# Side-Chain Changes in an Antibody Fv Facing a Brucella Cupin

The target is a cupin domain-containing protein from Brucella.

Target sequence: MTDMELQIGGVIEAPGFRGTVLGCLEAGAVVIEAEINGEIEAHVSHNTEVAVLLSGCMRVVMQGEERLFRVGEFVIIPKGVEHAVVAEIPSRLLLIGAMD

Starting antibody Fv, HC and LC, each numbered in sequence from its first residue: VH: QVQLVQSGAEVKKPGASVKVSCKASGYNFTSHFMHWVRQAPGQGLEWMGTIYPNSGNANYAQKFQGRVSMTRDTSTSTVYMELSSLRYEDTAVYYCAREDRVGTNPIESFLASHLAYWGQGTLVTVSS VL: QSVLTQPASVSGSPGQSITISCTGTSSDVRRLNYVSWYQQHPGKAPKLMIYEVSKRPSGVSSRFSGSKSGNTASLTISGLQAEDEADYYCFSFAGNNLRVFGGGTKLTVL

Folding the sequences together gives this model.
């Protein structure tokens, strides 16, 4: 994901997910503020992602482990690693990552 | 099986509005974006915009911003496209098309979206 | 305003291979990683032939293939047949939740 494909203020929607592009960094990295509610199914990302929990709570299932995250905590999701995210209450997070 | 059935042909005068419907069946209506694409006689395909039926949020091509409105009725699994202030050059076949995405990553699959299923098209003729 | 440029027409004889190009106007070649291709016969709705550059939906002939090099995506049709005579469009993400079709290419089978 790059500034040429997504622009500041752009909105990305999917089941349980609504993201707003806040900024574009060098090397095509994008900063997104996302609202999540419910489950984002297990998937693999083509780029390393960082997720910082801004409000609510979320669980991340990765490599057979589940970890609960609280506000202010973050996860680094390495490129190629399968993960799922569950937000049992509406949660906001900051996503930082580059797209292929 | 996925099916998109559009409303019938319309004849309108310049300055009027037209509202075309697209009734979806065979899948979870609220989980897939619906796109509107038009094609004037002898011309290419022109993307008009998209709506996410879950939220009702829509995004429009700049050319149509201010004249187009896309809405949905989840109780009937139907999306609507309304084009106002019609001109002769709005004469076209209007298609709805359901988006498919590959994978479950919300961001990557959004970029990898494509139009797998199409309605039969609705001819809108603008004449005096 | 199309940001995807296609040739207006191409032609070939039965049994030949032809290639239809789709060139972006941007230096960001990653945009074309998500290109899809549509075939449209006269009076019919478009049909998806290729998505994500080179993937074929179920039911689409392997005579249809897609590729990308730099800022150009290509649709290749091998073993041309009369029914391949149609219009072909590329389609891609255009930023800010926007999409765009190429201008279209008329394929004539001679």
């Amino acid at each position: 994901m790059t500034d040429m494909e997504l622009q500041i203020g752009g909105v990305i929607e999917a089941p349980g997910f609504r993201g707003t592009v806040l900024g574009c960094l060098e090397a095509g990295a994008v900063v997104i503020e996302a609202e999540i509610n419910g489950e984002i199914e297990a998937h693999v990302s083509h780029n390393t992602e960082v997720a910082v929990l801004l409000s609510g709570c979320m669980r991340v299932v990765m490599q057979g482990e589940e970890r609960l995250f609280r506000v202010g905590e973050f996860v680094i999701i390495p490129k190629g690693v399968e993960h799922a995210v569950v937000a049992e209450i509406p949660s906001r997070l900051l996503l930082i990552g580059a797209m292929d | 099986q996925v099916q998109l059935v559009q409303s019938g042909a319309e004849v309108k005068k310049p300055g009027a509005s037209v509202k075309v419907s697209c009734k979806a069946s065979g899948y979870n209506f609220t989980s897939h974006f619906m796109h509107w694409v038009r094609q004037a006689p002898g011309q290419g395909l022109e993307w008009m915009g998209t709506i996410y039926p879950n939220s009702g949020n829509a995004n429009y091509a700049q050319k149509f911003q201010g004249r187009v409105s896309m809405t949905r009725d989840t109780s009937t699994s139907t999306v609507y496209m309304e084009l106002s202030s019609l001109r002769y050059e709005d004469t076209a076949v209007y298609y709805c098309a359901r988006e498919d995405r590959v994978g479950t990553n919300p961001i990557e699959s959004f970029l990898a979206s494509h139009l797998a299923y199409w309605g039969q098209g609705t001819l809108v003729t603008v004449s005096s | 305003q199309s940001v995807l440029t296609q040739p207006a027409s191409v032609s070939g004889s039965p049994g030949q291979s032809i290639t239809i190009s789709c060139t972006g106007t941007s230096s960001d070649v990653r945009r074309l990683n998500y290109v899809s291709w549509y075939q449209q016969h006269p009076g019919k709705a478009p049909k998806l032939m290729i998505y994500e550059v080179s993937k074929r939906p179920s039911g689409v002939s392997s005579r249809f293939s897609g590729s990308k090099s730099g800022n150009t995506a290509s649709l290749t049709i091998s073993g041309l047949q009369a029914e391949d005579e149609a219009d072909y469009y590329c389609f891609s993400f255009a930023g800010n939740n926007l999409r765009v079709f190429g201008g279209g290419t008329k394929l004539t089978v001679l």

Every structure and every outcome below is computed, not measured, so each statement about binding is a model's prediction.

## 1. LC Ser26, Ser27 and Arg31

Problem: A variant has leucine in place of LC Ser26, glutamate in place of LC Ser27 and tyrosine in place of LC Arg31, all in CDR-L1. Ser26 has no steady target contact and Ser27 only grazes target Met4. Arg31 packs against target Glu5 and hydrogen-bonds to it through its own backbone. How does the variant compare with the parent sequence?

Solution: It is a much poorer predicted binder. The model gives no reliable placement, so new contacts cannot be read. One possible reason is that tyrosine lacks the positive charge that suits Glu5, but three changes came together. The parent sequence stays.

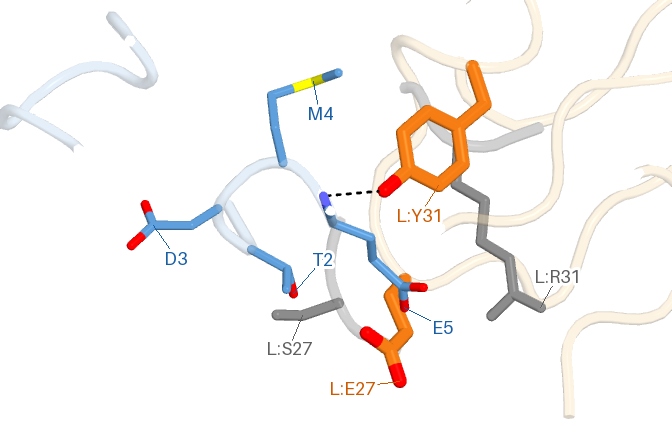
Close-up of tyrosine at LC 31 and glutamate at LC 27, with the old side chains gray, the new ones orange and target residues Thr2, Asp3, Met4 and Glu5 blue. In every panel, a dashed line is a polar contact in that particular model; only those that persist from model to model count as bonds in the text.

## 2. HC Tyr52, Val102 and Pro106

Problem: Phenylalanine goes in place of HC Tyr52 (CDR-H2), with serine in place of Val102 and isoleucine in place of Pro106 (both CDR-H3). Tyr52 packs against target Glu13 and Ala14, and Pro106 against target Phe17 and Ile40. Val102 has no steady target contact. What is the effect?

Solution: Predicted affinity is far lower, and the binding pose is too uncertain to interpret. Isoleucine is nonpolar like proline but differs in shape, which may matter at 106. The data cannot say which change does the harm, and none is kept.

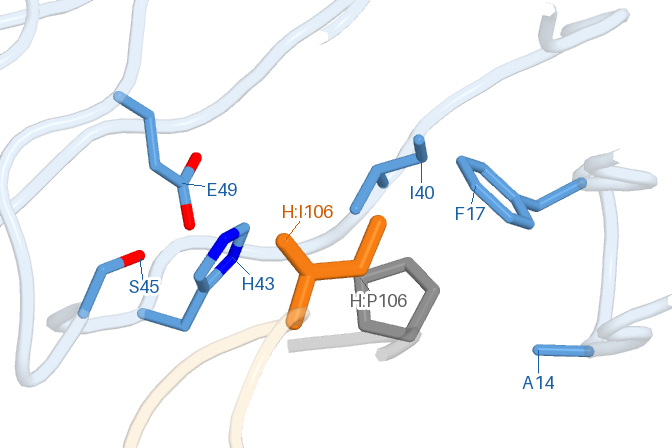
Close-up of isoleucine at HC 106, laid onto the earlier design's pose, with target residues Ala14, Phe17, Ile40, His43, Ser45 and Glu49.

## 3. HC Ser55, Phe110 and Leu111

Problem: The next variant puts lysine in place of HC Ser55 (CDR-H2), tyrosine in place of Phe110 and glycine in place of Leu111 (both CDR-H3). Ser55 hydrogen-bonds to target Glu13, Phe110 packs against target Ile12, and Leu111 against target Met1. Better or worse?

Solution: It is predicted to bind worse, again without a dependable pose. Glycine has no side chain to replace leucine's nonpolar packing, a likely cost, though the three changes cannot be separated here. The parent sequence is unchanged.

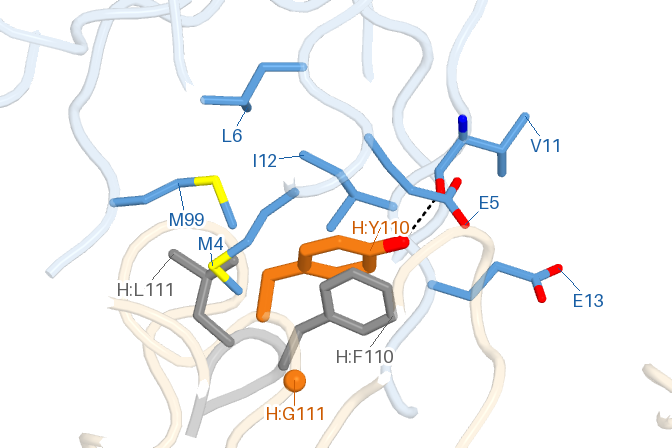
Close-up of tyrosine at HC 110 and glycine at HC 111, with target residues Met4, Glu5, Leu6, Val11, Ile12, Glu13 and Met99.

## 4. HC Phe33

Problem: A single change places tyrosine in place of HC Phe33, in CDR-H1. The phenylalanine packs against target Glu13. What does the swap do?

Solution: The modelled interaction gets much stronger. Tyr33 keeps the packing and adds a hydrogen bond to the backbone of Glu13. Nearby, HC Arg101 trades its bond to that backbone for packing on target Pro15, while HC Thr104 and Pro106 gain contacts with target Glu41 and Ala14. The likely reason is tyrosine's hydroxyl, a polar group that phenylalanine lacks. Tyr33 joins the parent sequence.

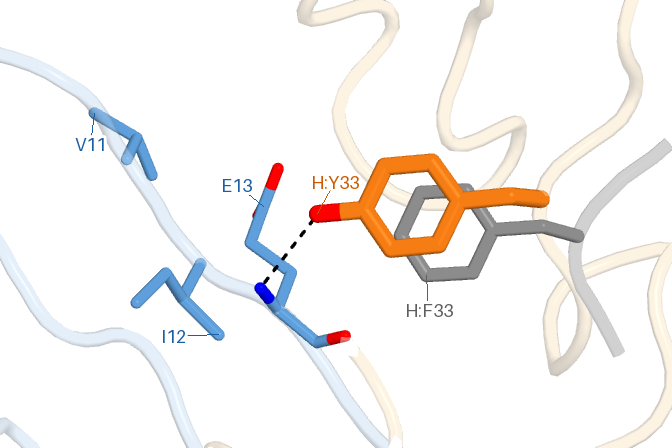
Close-up of tyrosine at HC 33, with target residues Val11, Ile12 and Glu13.

## 5. HC Ser31 and Asn59

Problem: Lysine replaces HC Ser31 (CDR-H1), which just reaches target Pro15, and isoleucine goes in place of HC Asn59 (CDR-H2), which brushes target Gln7. Does the new parent sequence gain?

Solution: Predicted affinity is essentially unchanged. Lys31 now packs on Pro15, and Ile59 lightly meets target Val11. LC Asn97 gains a hydrogen bond to the backbone of Gln7, but HC Thr104 loses its contacts with Glu41, and LC Asn96 its packing on Gln7. Gains and losses may simply offset. Neither change is carried forward.

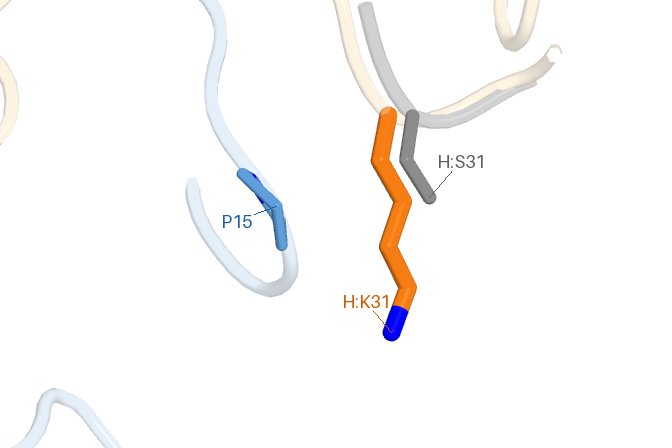
Close-up of lysine at HC 31, with target residue Pro15.

## 6. HC Tyr52, LC Arg30 and Asn97

Problem: Aspartate stands in place of HC Tyr52, tyrosine in place of LC Arg30 (CDR-L1) and arginine in place of LC Asn97 (CDR-L3). Tyr52 packs against target Glu13 and Ala14, Arg30 against target Met4, and Asn97 makes only light contact with target Leu6, Gln7, Gly10 and Val11. What follows?

Solution: This is a far poorer predicted binder, and its pose cannot be trusted. Aspartate would set a negative charge near the negative Glu13, a plausible source of repulsion. The other two changes may contribute as well, and all three are dropped.

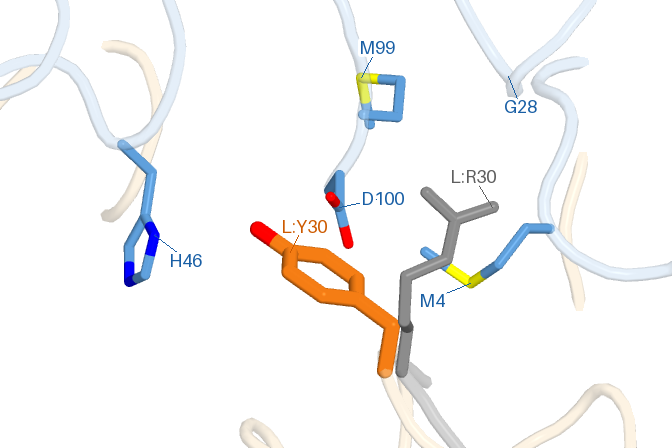
Close-up of tyrosine at LC 30, laid onto the earlier design's pose, with target residues Met4, Gly28, His46, Met99 and Asp100.

## 7. HC Thr104 and Pro106

Problem: Valine replaces HC Thr104 and arginine goes in place of HC Pro106, both in CDR-H3. Thr104 packs on target Glu41 and hydrogen-bonds to the backbone of Glu41 and Ala42. Pro106 packs against target Ala14, Phe17 and Ile40. How does the pair fare?

Solution: The modelled interaction gets weaker. The pose shifts: Val104 only skims target His43, and Arg106 has slight contact with Phe17, Glu49 and Leu95. HC Ile107 also loses its packing on Ile12. A large, charged arginine probably suits this nonpolar patch poorly, though valine's loss of hydrogen bonds may share the blame. The parent sequence stands.

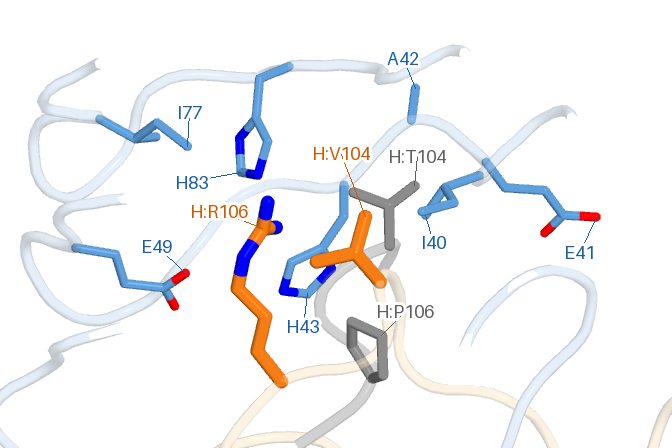
Close-up of arginine at HC 106 and valine at HC 104, with the old binder laid onto the new pose and target residues Ile40, Glu41, Ala42, His43, Glu49, Ile77 and His83.

## 8. HC Pro106 alone

Problem: Now tryptophan alone goes in place of HC Pro106, which packs on target Ala14, Phe17 and Ile40. Does a large nonpolar side chain do better?

Solution: It is predicted to bind worse. Trp106 packs on Phe17, Ile40, Val85, Leu93 and Leu95, but the pose shifts, and HC Thr104 and Arg101 lose contacts with Glu41 and Pro15. A new salt bridge from LC Arg31 to Glu5 does not make up for this. Tryptophan's bulk probably forces the shift. Proline stays.

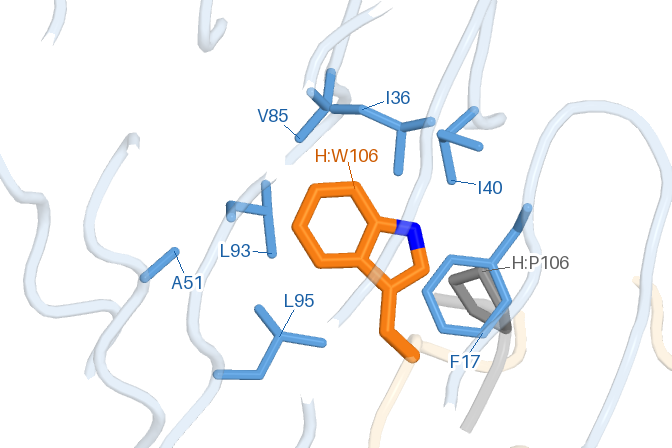
Close-up of tryptophan at HC 106, with the old binder laid onto the new pose and target residues Phe17, Ile36, Ile40, Ala51, Val85, Leu93 and Leu95.

## 9. HC Tyr52, Ser55 and Asn59

Problem: Three CDR-H2 changes arrive together: phenylalanine in place of HC Tyr52, asparagine in place of Ser55 and glycine in place of Asn59. Tyr52 packs on target Glu13 and Ala14, Ser55 hydrogen-bonds to Glu13, and Asn59 barely reaches Gln7. Are these mild swaps tolerated?

Solution: Predicted affinity is much lower. Phe52 and Asn55 keep the old contacts, and Gly59 has none. The losses lie elsewhere: HC Tyr33 no longer hydrogen-bonds to the Glu13 backbone, and HC Arg101 and Pro106 lose packing on Pro15 and Ala14. Losing the Tyr33 bond may explain part of the drop, but no single change can be blamed. None is adopted.

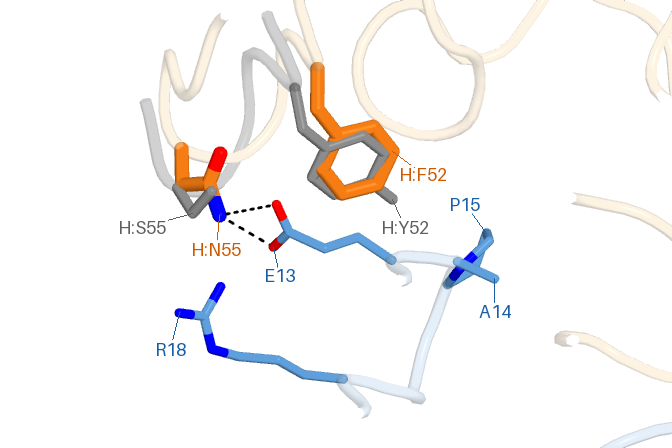
Close-up of phenylalanine at HC 52 and asparagine at HC 55, with target residues Glu13, Ala14, Pro15 and Arg18.

## 10. HC Phe110 alone

Problem: Tyrosine goes in place of HC Phe110, which packs on target Leu6 and Ile12. What does this change do by itself?

Solution: The modelled interaction stays about as strong. Tyr110 still packs on Ile12 but no longer on Leu6. Both side chains are aromatic, which probably explains the tolerance. Phenylalanine remains in the parent sequence.

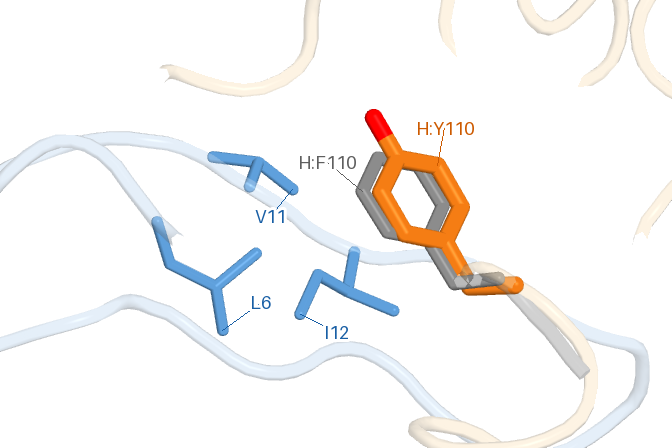
Close-up of tyrosine at HC 110, with target residues Leu6, Val11 and Ile12.

## 11. HC Ser55 alone

Problem: Lysine replaces HC Ser55, whose hydrogen bond goes to target Glu13. Could a positive charge beside a negative one help?

Solution: On its own, the change makes a far poorer predicted binder, and no pose is firm enough to show where the lysine goes. Opposite charges evidently do not rescue it; lysine's much greater length may be the problem. Serine stays.

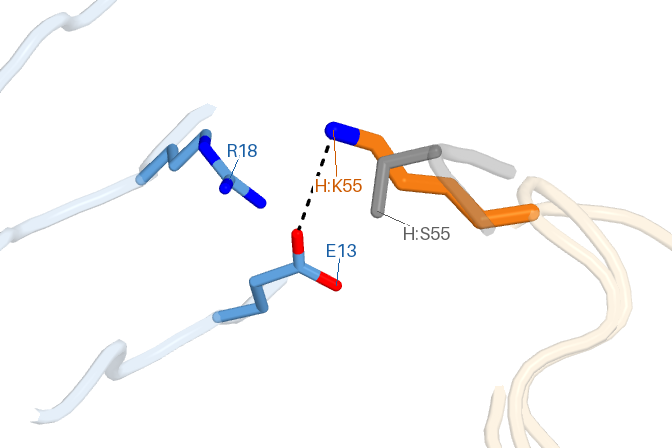
Close-up of lysine at HC 55, with target residues Glu13 and Arg18.

## 12. HC Ile107

Problem: Leucine goes in place of HC Ile107, in CDR-H3, which packs on target Ile12, Phe17 and Ile32. The two side chains are equally nonpolar. Does the swap matter?

Solution: It does: the variant is predicted to bind worse. The pose shifts, and Leu107 has only glancing contact with Ile32 and Met99. LC Asn96 gives up its backbone bond with Glu5, though it gains contacts with Leu6 and Gln7. Because polarity barely changes, the different side-chain shape is the likely cause. Isoleucine is retained.

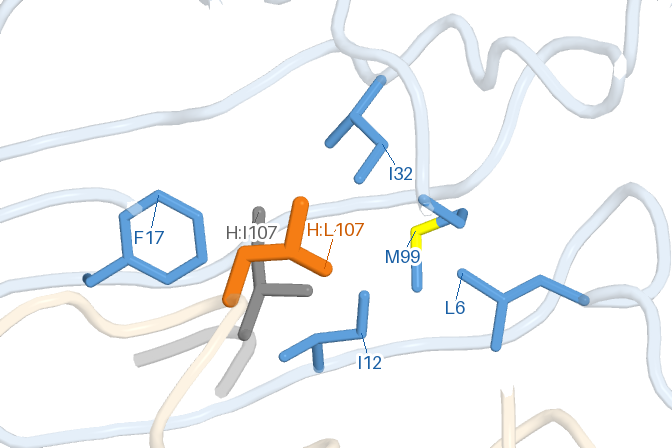
Close-up of leucine at HC 107, with target residues Leu6, Ile12, Phe17, Ile32 and Met99.

## 13. HC Tyr33, Tyr52 and LC Gly95

Problem: Tryptophan takes the place of HC Tyr33, glycine that of HC Tyr52, and tyrosine that of LC Gly95 (CDR-L3). Tyr33 packs on target Glu13 and hydrogen-bonds to its backbone, Tyr52 packs on Glu13 and Ala14, and Gly95 hardly meets Glu5. What is the result?

Solution: Predicted affinity falls steeply, with no clear pose to examine. Glycine cannot supply the packing of Tyr52, a likely contributor, but the changes are not separated. The parent sequence is kept.

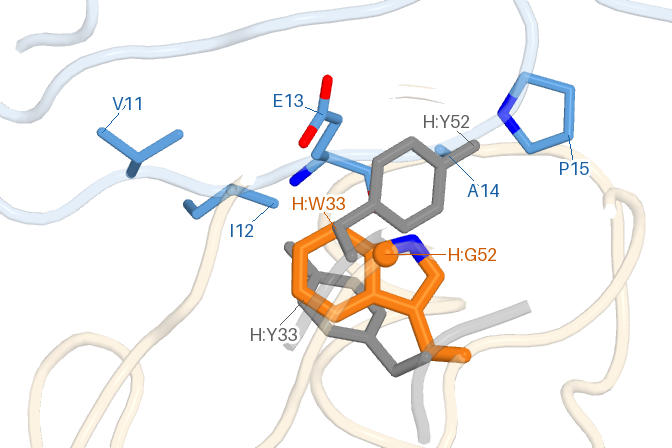
Close-up of tryptophan at HC 33 and glycine at HC 52, with target residues Val11, Ile12, Glu13, Ala14 and Pro15.

## 14. HC Val102 and His114

Problem: Threonine goes in place of HC Val102 and arginine in place of HC His114, both in CDR-H3. Neither old residue has a steady target contact. Can such changes matter?

Solution: The variant is a better predicted binder. The new residues do not touch the target either. HC Thr104 loses its contacts with Glu41 and Ala42 and packs on target His46 instead. These contacts do not explain the gain, nor show which change brings it. Thr102 and Arg114 both enter the parent sequence.

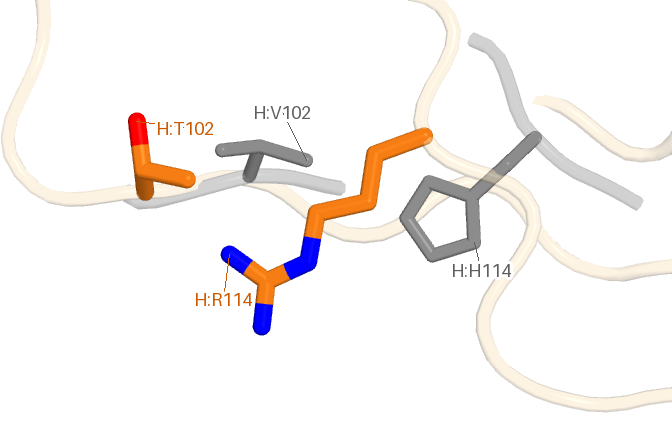
Close-up of threonine at HC 102 and arginine at HC 114, with no target residue close enough to be drawn.

## 15. HC Ser31, Tyr33 and LC Asn97

Problem: Alanine replaces HC Ser31, asparagine HC Tyr33, and alanine LC Asn97. Ser31 lightly meets target Pro15. Tyr33 packs on Glu13 and hydrogen-bonds to its backbone. Asn97 grazes Leu6, Gln7, Gly10 and Val11. Can the smaller side chains cope?

Solution: The modelled interaction gets much weaker. Asn33 keeps the hydrogen bond but not the packing, Ala31 still skims Pro15, and Ala97 has no steady contact. HC Tyr52 and Pro106 also lose their packing on Ala14. Asparagine's lack of an aromatic ring is a probable factor, among three changes. All are discarded.

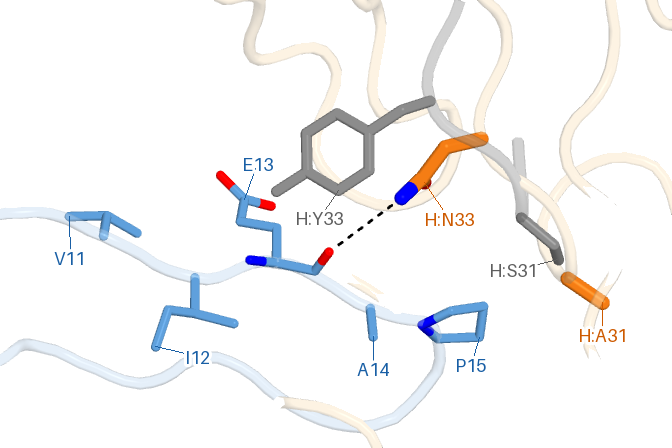
Close-up of asparagine at HC 33 and alanine at HC 31, with target residues Val11, Ile12, Glu13, Ala14 and Pro15.

## 16. HC Thr104, Glu108 and LC Gly95

Problem: Aspartate goes in place of HC Thr104, leucine in place of HC Glu108 (CDR-H3) and aspartate in place of LC Gly95. Thr104 packs on target His46. Glu108 packs on Ser45 and His46 and hydrogen-bonds to His46 and Asn47. Gly95 scarcely reaches Glu5. What happens?

Solution: It is predicted to bind far worse, and the model settles on no credible pose. Leucine's side chain cannot form Glu108's hydrogen bonds, a likely loss, although the two aspartates may also hurt. The parent sequence is unaltered.

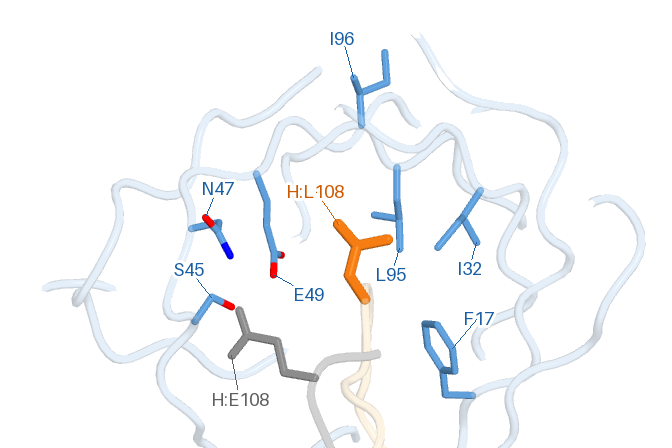
Close-up of leucine at HC 108, laid onto the earlier design's pose, with target residues Phe17, Ile32, Ser45, Asn47, Glu49, Leu95 and Ile96.

## 17. HC Tyr52 and Phe110

Problem: Histidine goes in place of HC Tyr52, which packs on target Glu13 and Ala14, and leucine in place of HC Phe110, which packs on Leu6 and Ile12. Do these substitutes serve?

Solution: The pair makes a much poorer predicted binder, with its placement left unresolved. Both new side chains are smaller, so lost packing is a reasonable guess, but the share of each is unknown. Tyr52 and Phe110 stay.

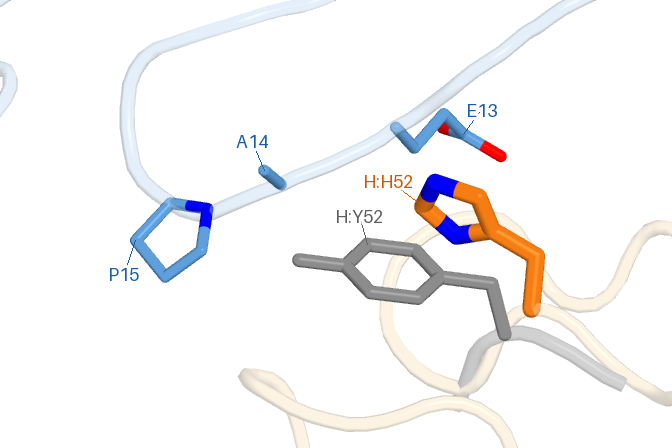
Close-up of histidine at HC 52, laid onto the earlier design's pose, with target residues Glu13, Ala14 and Pro15.

## 18. HC Ala112, LC Asn97 and Leu98

Problem: Serine goes in place of HC Ala112 (CDR-H3), aspartate in place of LC Asn97 and serine in place of LC Leu98 (both CDR-L3). Asn97 lightly touches target Leu6, Gln7, Gly10 and Val11; the other two have no steady target contact. What changes?

Solution: Predicted affinity is higher. Asp97 hydrogen-bonds to the backbone of Gln7, while the two serines still miss the target and LC Arg30 loses its packing on Asp3. The new bond may help, but the three changes are not isolated. All three are carried forward.

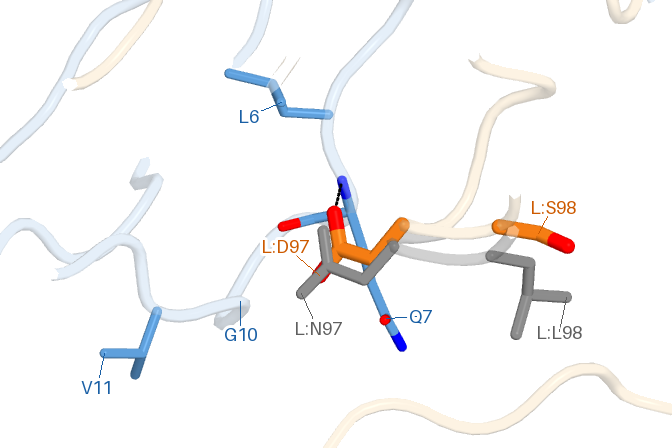
Close-up of aspartate at LC 97 and serine at LC 98, with target residues Leu6, Gln7, Gly10 and Val11.

## The final design

The last variant is the overall best, and it is a far better predicted binder than the starting antibody.

Final sequence, HC and LC: VH: QVQLVQSGAEVKKPGASVKVSCKASGYNFTSHYMHWVRQAPGQGLEWMGTIYPNSGNANYAQKFQGRVSMTRDTSTSTVYMELSSLRYEDTAVYYCAREDRTGTNPIESFLSSRLAYWGQGTLVTVSS VL: QSVLTQPASVSGSPGQSITISCTGTSSDVRRLNYVSWYQQHPGKAPKLMIYEVSKRPSGVSSRFSGSKSGNTASLTISGLQAEDEADYYCFSFAGNDSRVFGGGTKLTVL

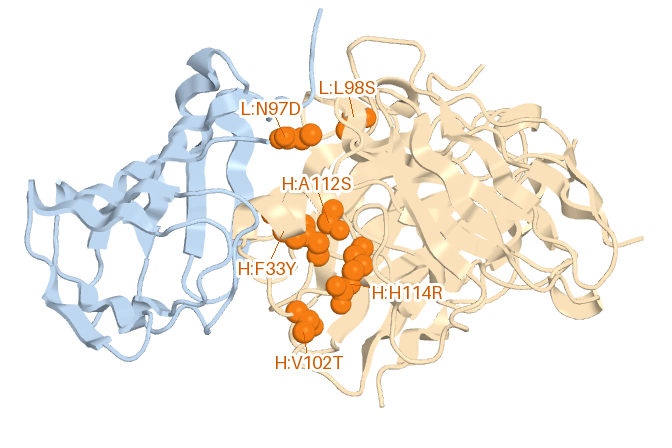
The whole final complex, with the target pale blue, the binder pale orange and the side chains that differ from the start shown as orange spheres.

## What this target wants from a binder

The predictions favor tyrosine at HC 33, where an aromatic ring with a hydroxyl serves target Glu13; this is the clearest lesson, because the change from phenylalanine was tested alone. Small, polar Ser55 also suits Glu13, and lysine there is best avoided. Tyr52 is worth keeping, though every substitute was tried only alongside other changes.

In CDR-H3, the target's nonpolar patch favors compact Pro106 and the particular shape of Ile107: tryptophan at 106 and leucine at 107 each weaken the modelled interaction alone. Position 110 accepts phenylalanine or tyrosine; leucine is doubtful. Glu108 is best left to hydrogen-bond with His46 and Asn47, although its replacement was never isolated.

On the LC, aspartate at 97 is favored as part of a group, while arginine and alanine appear only in groups that fare much worse. Finally, residues that never touch the target can accompany a predicted gain, as at HC 102 and 114, for reasons the contacts do not reveal.